Editing an antibody Fv against a Bacteroidales DUF551 protein

Target sequence: MKQTVEEAAKQGAEGYNIVGQNIYKSGFIVGANWRINSVWHKTKDEVPQAHGEYENEHYPQIPCLVYGKLSTGTGYGVRYWNVTEQCWDDEECDDYECSKDAIDEWAYLDDLISTEE

Starting antibody Fv: VH: EVQLVQSGAEVKKPGESLKISCKGSGYNFARSFTGWVRQMPGKGLEWMGLIYPAVSLIEYSPSFQGQVTISADKSITTAYLQWSSLKASDTAMYYCARLPRNISKGYDSWGQGTLVTVSS VL: DIVMTQTPLSSPVTLGQPASISCRSSQSLKKKFHPTFLSWLQQRPGQPPRLLIYEVSKRASGVPDRFSGSGAGTDFTLKISRVEAEDVGVYYCMQTYKYPYTFGGGTKVEIK

Folding the sequences together gives this model.
């Protein structure tokens, strides 16, 4: 079983006095919850933006984890936001998947997957 | 079946204009890239540029920028390569090729080629 | 511009023997969360180019399994396990990572 947020906070607080441990654990838990909640975007509020190596591409396709009405059924999947055509491309980045509004929420894969080389 | 059919061979004099064509079929022409590739006699392949018709995206290799015009007519699924004033050095085989929206798939279908001969 | 360097320039091989062609790019062709943008083309005498391999190692439709691709980063290899008479021609690596797209200089495979 993986370490919980609470267990990680307790481990990180080792070495502080009681007051310091409590402050550390509270901040750790608030920070972790903020991170989880901040990576998701509602399509009605915004669509993915070209960022990083995509900023100067002529036909950017932005990899995202999405939730919505997909050809594979309603649920989660990896899809690519086509900035040029303002639509979602399929999981192979090859064909049109769905209109903007078929997807309820999305997150950049860059924000979900730590990419150490 | 994906097919690209090019216009026939051309014999021209320096200074003349020319427009050659590439008709695509069996795929969504407007939502694929069509590239143009030059092969001079006995030489390798040179990428000239491409067009993505759905949004009129056109890119040229720096070596060909200002030398040719790439265009397309979506209604007849045809791409064009055009010279306003041909030079003897334009003598070559010209290929069109299809590149899917996922460009990692490579140029997966090629036209038969159009031989252009420019001589005095 | 990304320079694609092929070696050898010419590869005479005995029928039924293997051939190996090297391609080196001047920069990485890998984009995060995407396949690598490296393909191999075959041009038989008098014919247009034909896609053999895409995404480094994936065979295009109708390409025999004696053709294989490998590599990573900037170094790529095309292998023909047993050269047949119909494999005579010129082979090109190509990148579709950044404009302008570029080809290697080509490798001529011939039967000796």
């Amino acid at each position: 079983m993986k370490q919980t947020v609470e267990e990680a906070a307790k481990q990180g607080a080792e070495g502080y006095n009681i007051v310091g441990q409590n402050i550390y654990k509270s901040g750790f838990i608030v920070g972790a919850n903020w991170r989880i909640n901040s990576v998701w975007h509602k399509t009605k509020d915004e669509v993915p933006q070209a960022h990083g190596e995509y900023e100067n591409e002529h036909y950017p396709q932005i990899p995202c984890l999405v939730y919505g009405k997909l050809s594979t059924g309603t649920g989660y999947g990896v899809r690519y936001w086509n900035v040029t055509e303002q639509c979602w491309d399929d999981e192979e980045c090859d064909d049109y998947e769905c209109s903007k509004d078929a997807i309820d929420e999305w997150a950049y894969l860059d924000d979900l997957i730590s990419t150490e080389e | 079946e994906v097919q690209l059919v090019q216009s026939g061979a051309e014999v021209k004099k320096p200074g003349e204009s020319l427009k050659i064509s590439c008709k695509g079929s069996g795929y969504n022409f407007a939502r694929s890239f069509t590239g143009w590739v030059r092969q001079m006699p006995g030489k390798g392949l040179e990428w000239m540029g491409l067009i993505y018709p759905a949004v009129s995206l056109i890119e040229y290799s720096p070596s060909f920028q200002g030398q040719v015009t790439i265009s397309a007519d979506k209604s007849i699924t045809t791409a064009y390569l055009q010279w306003s004033s041909l030079k003897a050095s334009d003598t070559a085989m010209y290929y069109c090729a299809r590149l899917p929206r996922n460009i990692s798939k490579g140029y997966d279908s090629w036209g038969q080629g159009t031989l252009v001969t420019v001589s005095s | 511009d990304i320079v694609m360097t092929q070696t050898p320039l010419s590869s005479p091989v005995t029928l039924g023997q293997p051939a190996s062609i090297s391609c080196r790019s001047s920069q990485s062709l890998k984009k995060k969360f995407h396949p690598t943008f490296l393909s191999w083309l075959q041009q038989r005498p008098g014919q247009p180019p034909r896609l053999l391999i895409y995404e480094v190692s994936k065979r295009a439709s109708g390409v025999p399994d004696r053709f294989s691709g490998s590599g990573a980063g900037t170094d790529f290899t095309l292998k023909i396990s047993r050269v047949e008479a119909e494999d005579v021609g010129v082979y090109y690596c190509m990148q579709t990572y950044k404009y302008p797209y570029t080809f290697g200089g080509g490798t001529k495979v011939e039967i000796k």

The target was a DUF551 domain-containing protein from Bacteroidales, or possibly one domain of it. Residues are numbered sequentially along each chain shown, rather than by an antibody convention. All structures, and all judgments of whether an edit strengthened, weakened or preserved binding, were computed rather than measured.

The site was rich in acidic residues. In the starting model, the heavy chain met target His58 and Tyr59 and formed salt bridges to target Glu85, Asp89 and Glu92. The light chain's CDR-L1 loop reached target Glu53, Tyr54 and Glu57, along with a hydrophobic patch formed by target Pro63, Leu109 and Ile113. Each trial was made on, and compared with, the best design so far, here called the working design.

Trial 1 made heavy-chain Ile103Arg in CDR-H3 and gave a predicted gain. The isoleucine had no consistent target contact, whereas the arginine formed a salt bridge with target Glu57. Heavy-chain Arg101 also came to rest against target Asp95, and light-chain Lys31 paired with target Glu53. A long, positive side chain probably suited these acidic surroundings better than a branched hydrocarbon. The edit was carried forward.

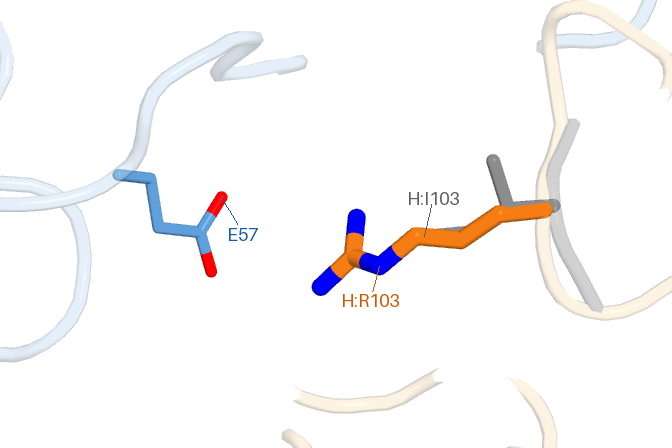
Heavy-chain Ile103Arg beside target Glu57, with the old side chain in gray, the new one in orange and the target in blue. Only one of the repeated predictions is pictured each time, with dashes for its possible hydrogen bonds; the discussion ignores those that don't recur across predictions.

Trial 2 made heavy-chain Leu99Gly, also in CDR-H3, and predicted binding was about the same. Neither residue kept up any contact with the target, which may be why removing the side chain mattered so little. The working design retained leucine.

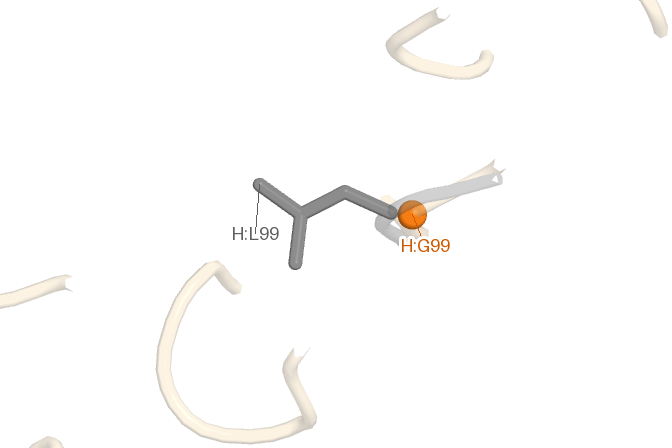
Heavy-chain Leu99Gly, with no target residue near enough to be drawn.

Trial 3 made light-chain Phe33His in CDR-L1, and predicted binding was weaker. The phenylalanine had lain against target Pro63, Leu109, Asp110, Ile113 and Thr115, with its backbone hydrogen-bonded to target Tyr80. Histidine kept much of this and formed a hydrogen bond to target Asp110, but its smaller, more polar ring was probably a poorer cover for the hydrophobic patch. Next door, light-chain His34 lost a hydrogen bond to the backbone of target Gln61. The edit was dropped.

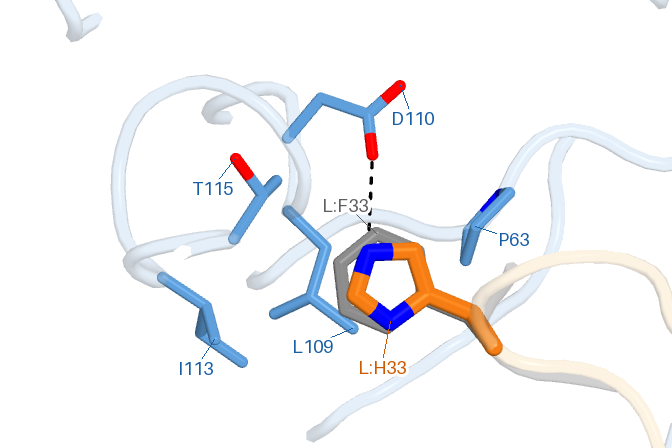
Light-chain Phe33His with target Pro63, Leu109, Asp110, Ile113 and Thr115.

Trial 4 combined heavy-chain Leu57Ser with light-chain Phe33Ile, for a predicted loss. In CDR-H2, serine gave up the leucine's packing against target Tyr59. In CDR-L1, isoleucine reached only target Pro63 and Leu109, and the backbone hydrogen bond to target Tyr80 disappeared. Both edits reduced nonpolar contact, so either could have been responsible, and neither was kept.

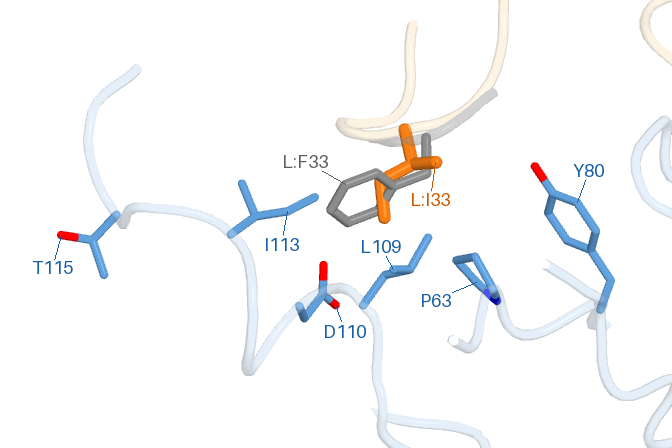
Light-chain Phe33Ile with target Pro63, Tyr80, Leu109, Asp110, Ile113 and Thr115.

Trial 5 brought together heavy-chain Leu57Phe and Glu59Met with light-chain Phe33Val, and the result was expected to be a far weaker binder. The original residues had touched target Tyr59, His58 and the hydrophobic patch, respectively. The variant could not be placed reliably on the target, so there were no new contacts to interpret and no way to single out an edit. The working design was unchanged.

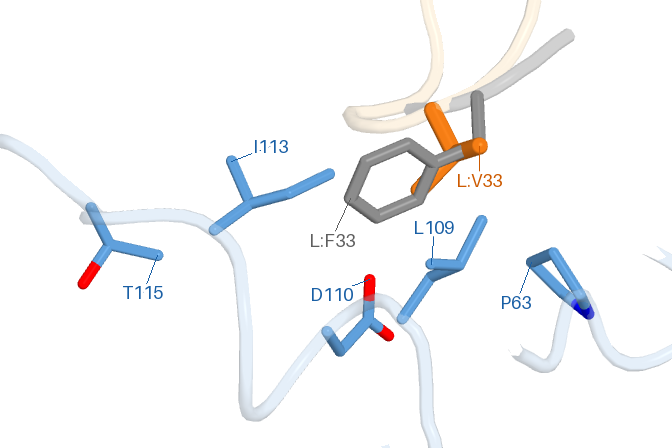
Light-chain Phe33Val with target Pro63, Leu109, Asp110, Ile113 and Thr115.

Trial 6 made heavy-chain Arg31Ile and Tyr52Val with light-chain Lys32Ser, and predicted binding weakened. In CDR-H1, isoleucine could not replace the arginine's salt bridge to target Glu85. In CDR-H2, valine lost the tyrosine's hydrogen bonds and packing with target Tyr59 and Glu85. The light-chain serine exchanged a salt bridge to target Asp110 for hydrogen bonds to target Glu53 and Tyr54. Losing the tyrosine was a plausible cause, though it was not tested alone. The whole set was discarded.

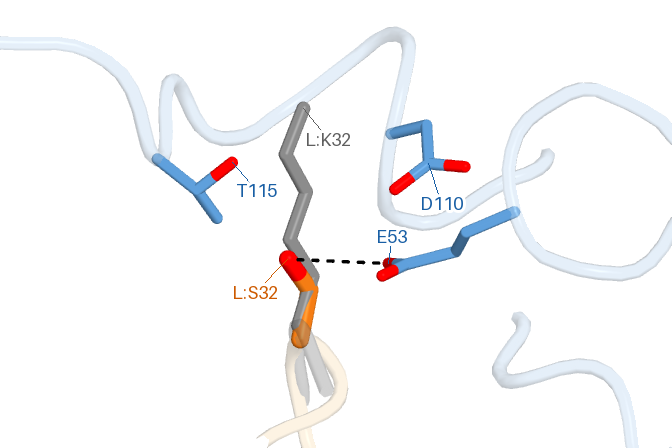
Light-chain Lys32Ser with target Glu53, Asp110 and Thr115.

Trial 7 paired heavy-chain Arg31Asn and Glu59Leu, and predicted binding was stronger. Asparagine held target Glu85 through a hydrogen bond in place of the salt bridge. Leucine still packed against target His58, though without the glutamate's hydrogen bond. Elsewhere, light-chain Tyr97 gained a hydrogen bond to target Glu53 as light-chain Lys31 lost its salt bridge there. These contacts did not obviously explain the gain. Removing a carboxylate facing an acidic target may have helped, but the effects of the two edits could not be separated. Both entered the working design.

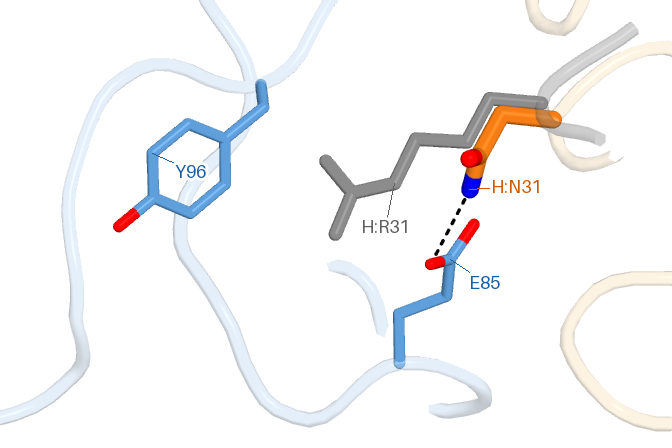
Heavy-chain Arg31Asn with target Glu85 and Tyr96.

Trial 8 made heavy-chain Phe33Trp and Lys105Arg with light-chain Lys32Asn, giving a design expected to be a stronger binder. Tryptophan lay against target Tyr59 as phenylalanine had, but offered a broader ring system. The heavy-chain lysine had by then been pairing with target Asp94, and arginine, with its wide guanidinium group, bridged both target Glu92 and Asp94. The light-chain asparagine gave up the salt bridge to target Asp110 and only grazed the surface, while heavy-chain Asn31 lost its hydrogen bond to target Glu85. The larger ring and broader charge pairing may have outweighed those losses, although no edit was isolated. All three were carried forward.

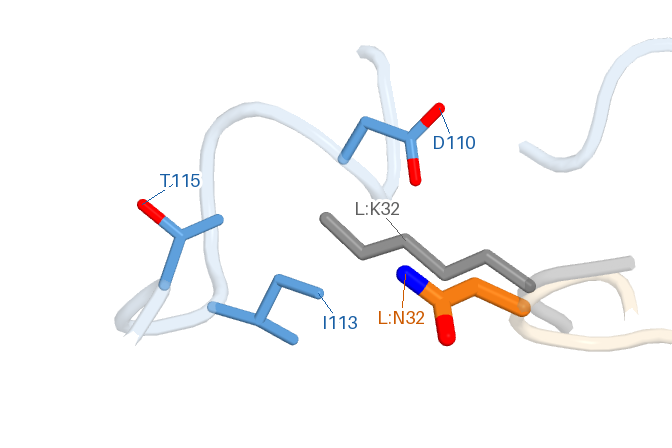
Light-chain Lys32Asn with target Asp110, Ile113 and Thr115.

Trial 9 combined heavy-chain Asn31Asp with light-chain Phe33Tyr and Tyr97His, and produced a large predicted loss. Where asparagine had merely brushed target Glu85, aspartate placed a like charge beside it. In CDR-L3, histidine lost the tyrosine's hydrogen bond to target Glu53. The new tyrosine in CDR-L1 preserved the phenylalanine's contacts, though it brought a hydroxyl to a largely nonpolar patch. Repulsion and the missing hydrogen bond were both likely contributors. None of the edits was kept.

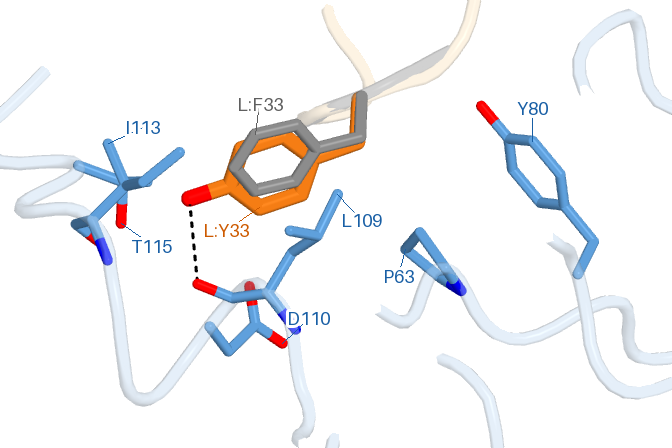
Light-chain Phe33Tyr with target Pro63, Tyr80, Leu109, Asp110, Ile113 and Thr115.

Trial 10 made heavy-chain Arg103His, and predicted binding was weaker. In the working design this arginine now made only glancing contact with target Glu57, and histidine made no lasting contact at all. Heavy-chain Arg101 also lost its salt bridge to target Glu85. Since arginine had fared better than both isoleucine and the mostly neutral histidine, its charge may have helped even without a fixed partner. The arginine stayed.

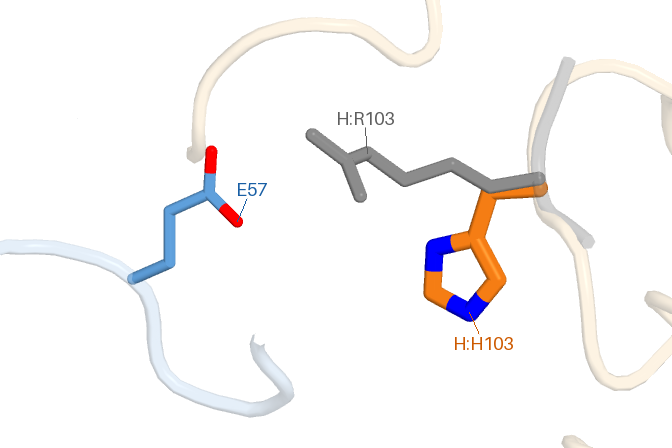
Heavy-chain Arg103His beside target Glu57.

Trial 11, heavy-chain Asn102His in CDR-H3, gave a predicted loss. Both residues rested against target Cys93, but only asparagine hydrogen-bonded to the backbone of target Glu92. A backbone partner has little freedom to adjust, so the compact amide probably met a geometry that the bulkier ring could not. The edit was set aside.

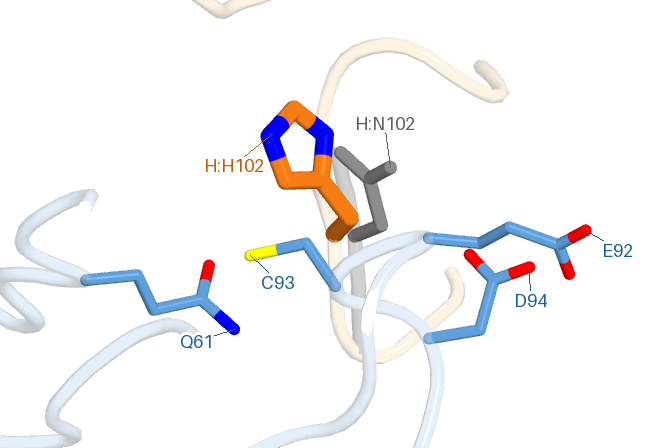
Heavy-chain Asn102His with target Gln61, Glu92, Cys93 and Asp94.

Trial 12 made light-chain Tyr97Val, and predicted binding was much weaker. Tyrosine had hydrogen-bonded to target Glu53, whereas the short, nonpolar valine had no persistent contact with the target. This single edit suggested that the tyrosine's reach and hydroxyl mattered, although its ring may also have supported the neighboring loops. It also fitted the loss in trial 9, which included histidine here. The working design kept tyrosine.

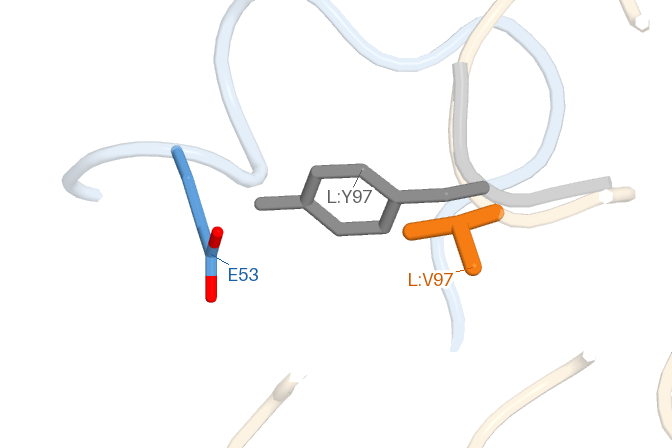
Light-chain Tyr97Val beside target Glu53.

Trial 13 made heavy-chain Tyr52Phe, Leu57Gly and Arg105Leu, and the variant was expected to be a much weaker binder. The edits removed the hydroxyl from a tyrosine that had hydrogen-bonded to target Tyr59 and Glu85, a side chain that had packed against target Tyr59, and the charge that had paired with target Glu92 and Asp94. No trustworthy arrangement of the complex emerged, so the cost of each remained unknown. None was carried forward.

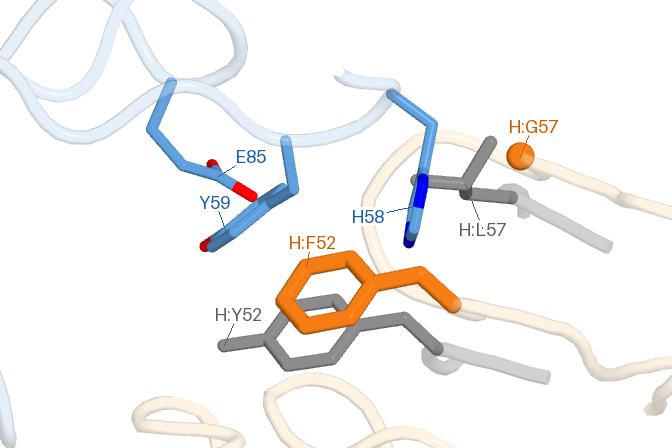
Heavy-chain Tyr52Phe and Leu57Gly with target His58, Tyr59 and Glu85.

Trial 14 combined heavy-chain Val55His, Arg101Lys and Arg105Asn, for a large predicted loss. Histidine kept the valine's contact with target Glu85, added a hydrogen bond to it and touched target Thr84. Lysine retained the salt bridge to target Asp89 and met target Tyr59, but lost the bridge to target Glu85 and the packing against target Asp94 and Asp95. Asparagine replaced the bridges to target Glu92 and Asp94 with a hydrogen bond to the latter. The thinner charge network in CDR-H3 probably outweighed anything the histidine added, and the edits were dropped.

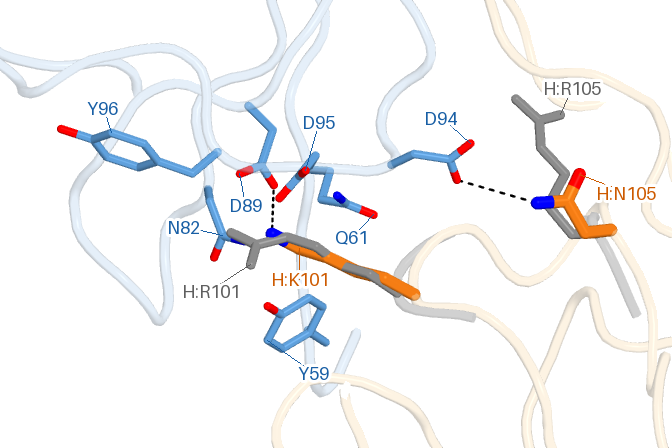
Heavy-chain Arg101Lys and Arg105Asn with target residues including Tyr59, Asp89, Asp94 and Asp95.

Trial 15 paired heavy-chain Trp33Val with light-chain Phe33Ala, and predicted binding was far weaker. The tryptophan had covered target Tyr59 and the phenylalanine the hydrophobic patch. Small side chains presumably could not fill those spaces, but the modelled complex was too uncertain to confirm it or to apportion the loss. Both aromatic residues stayed.

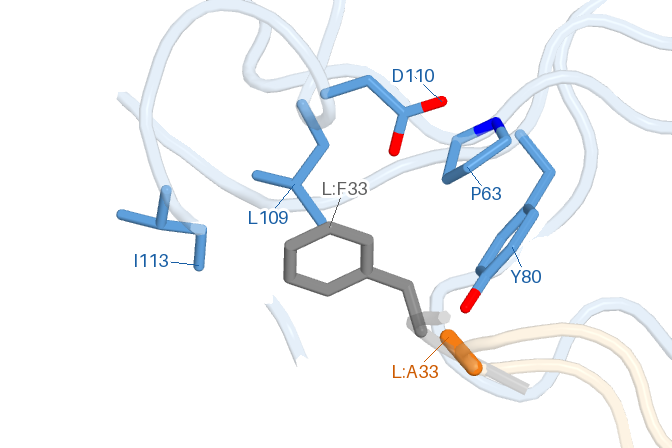
Light-chain Phe33Ala with target Pro63, Tyr80, Leu109, Asp110 and Ile113.

The best design overall came from trial 8. It carried heavy-chain Arg31Asn, Phe33Trp, Glu59Leu, Ile103Arg and Lys105Arg, plus light-chain Lys32Asn. It was expected to be a far stronger binder than the starting Fv, and its interface was predicted with moderate confidence.

Final antibody Fv: VH: EVQLVQSGAEVKKPGESLKISCKGSGYNFANSWTGWVRQMPGKGLEWMGLIYPAVSLILYSPSFQGQVTISADKSITTAYLQWSSLKASDTAMYYCARLPRNRSRGYDSWGQGTLVTVSS VL: DIVMTQTPLSSPVTLGQPASISCRSSQSLKKNFHPTFLSWLQQRPGQPPRLLIYEVSKRASGVPDRFSGSGAGTDFTLKISRVEAEDVGVYYCMQTYKYPYTFGGGTKVEIK

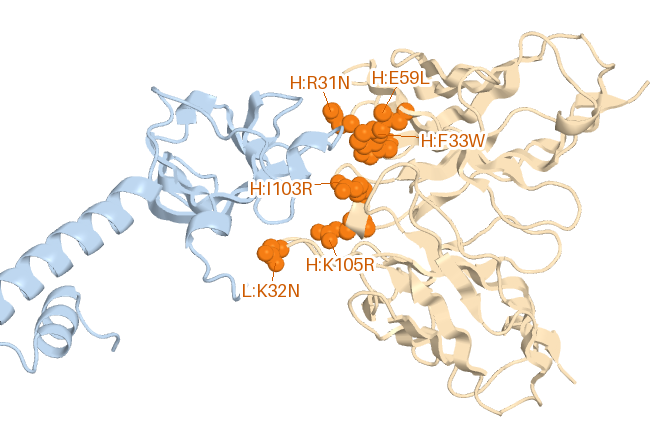
The whole final complex, with the target in pale blue, the binder in pale orange and the side chains that differ from the start as orange spheres.

Against this target, the predictions favored a positively charged CDR-H3, with arginines at heavy-chain 101, 103 and 105 facing the acidic surface and heavy-chain Asn102 bonding to the target backbone. Around target His58 and Tyr59 they favored aromatic and aliphatic packing from heavy-chain Trp33, Tyr52, Leu57 and Leu59, although that evidence came from combined edits. On the light chain they favored Phe33 over the hydrophobic patch and Tyr97 reaching target Glu53, while gains were possible without the salt bridges from heavy-chain 31 and light-chain 32. They argued against shrinking the interface aromatics, making light-chain 33 more polar, replacing the CDR-H3 arginines or, more tentatively, putting a negative charge beside target Glu85.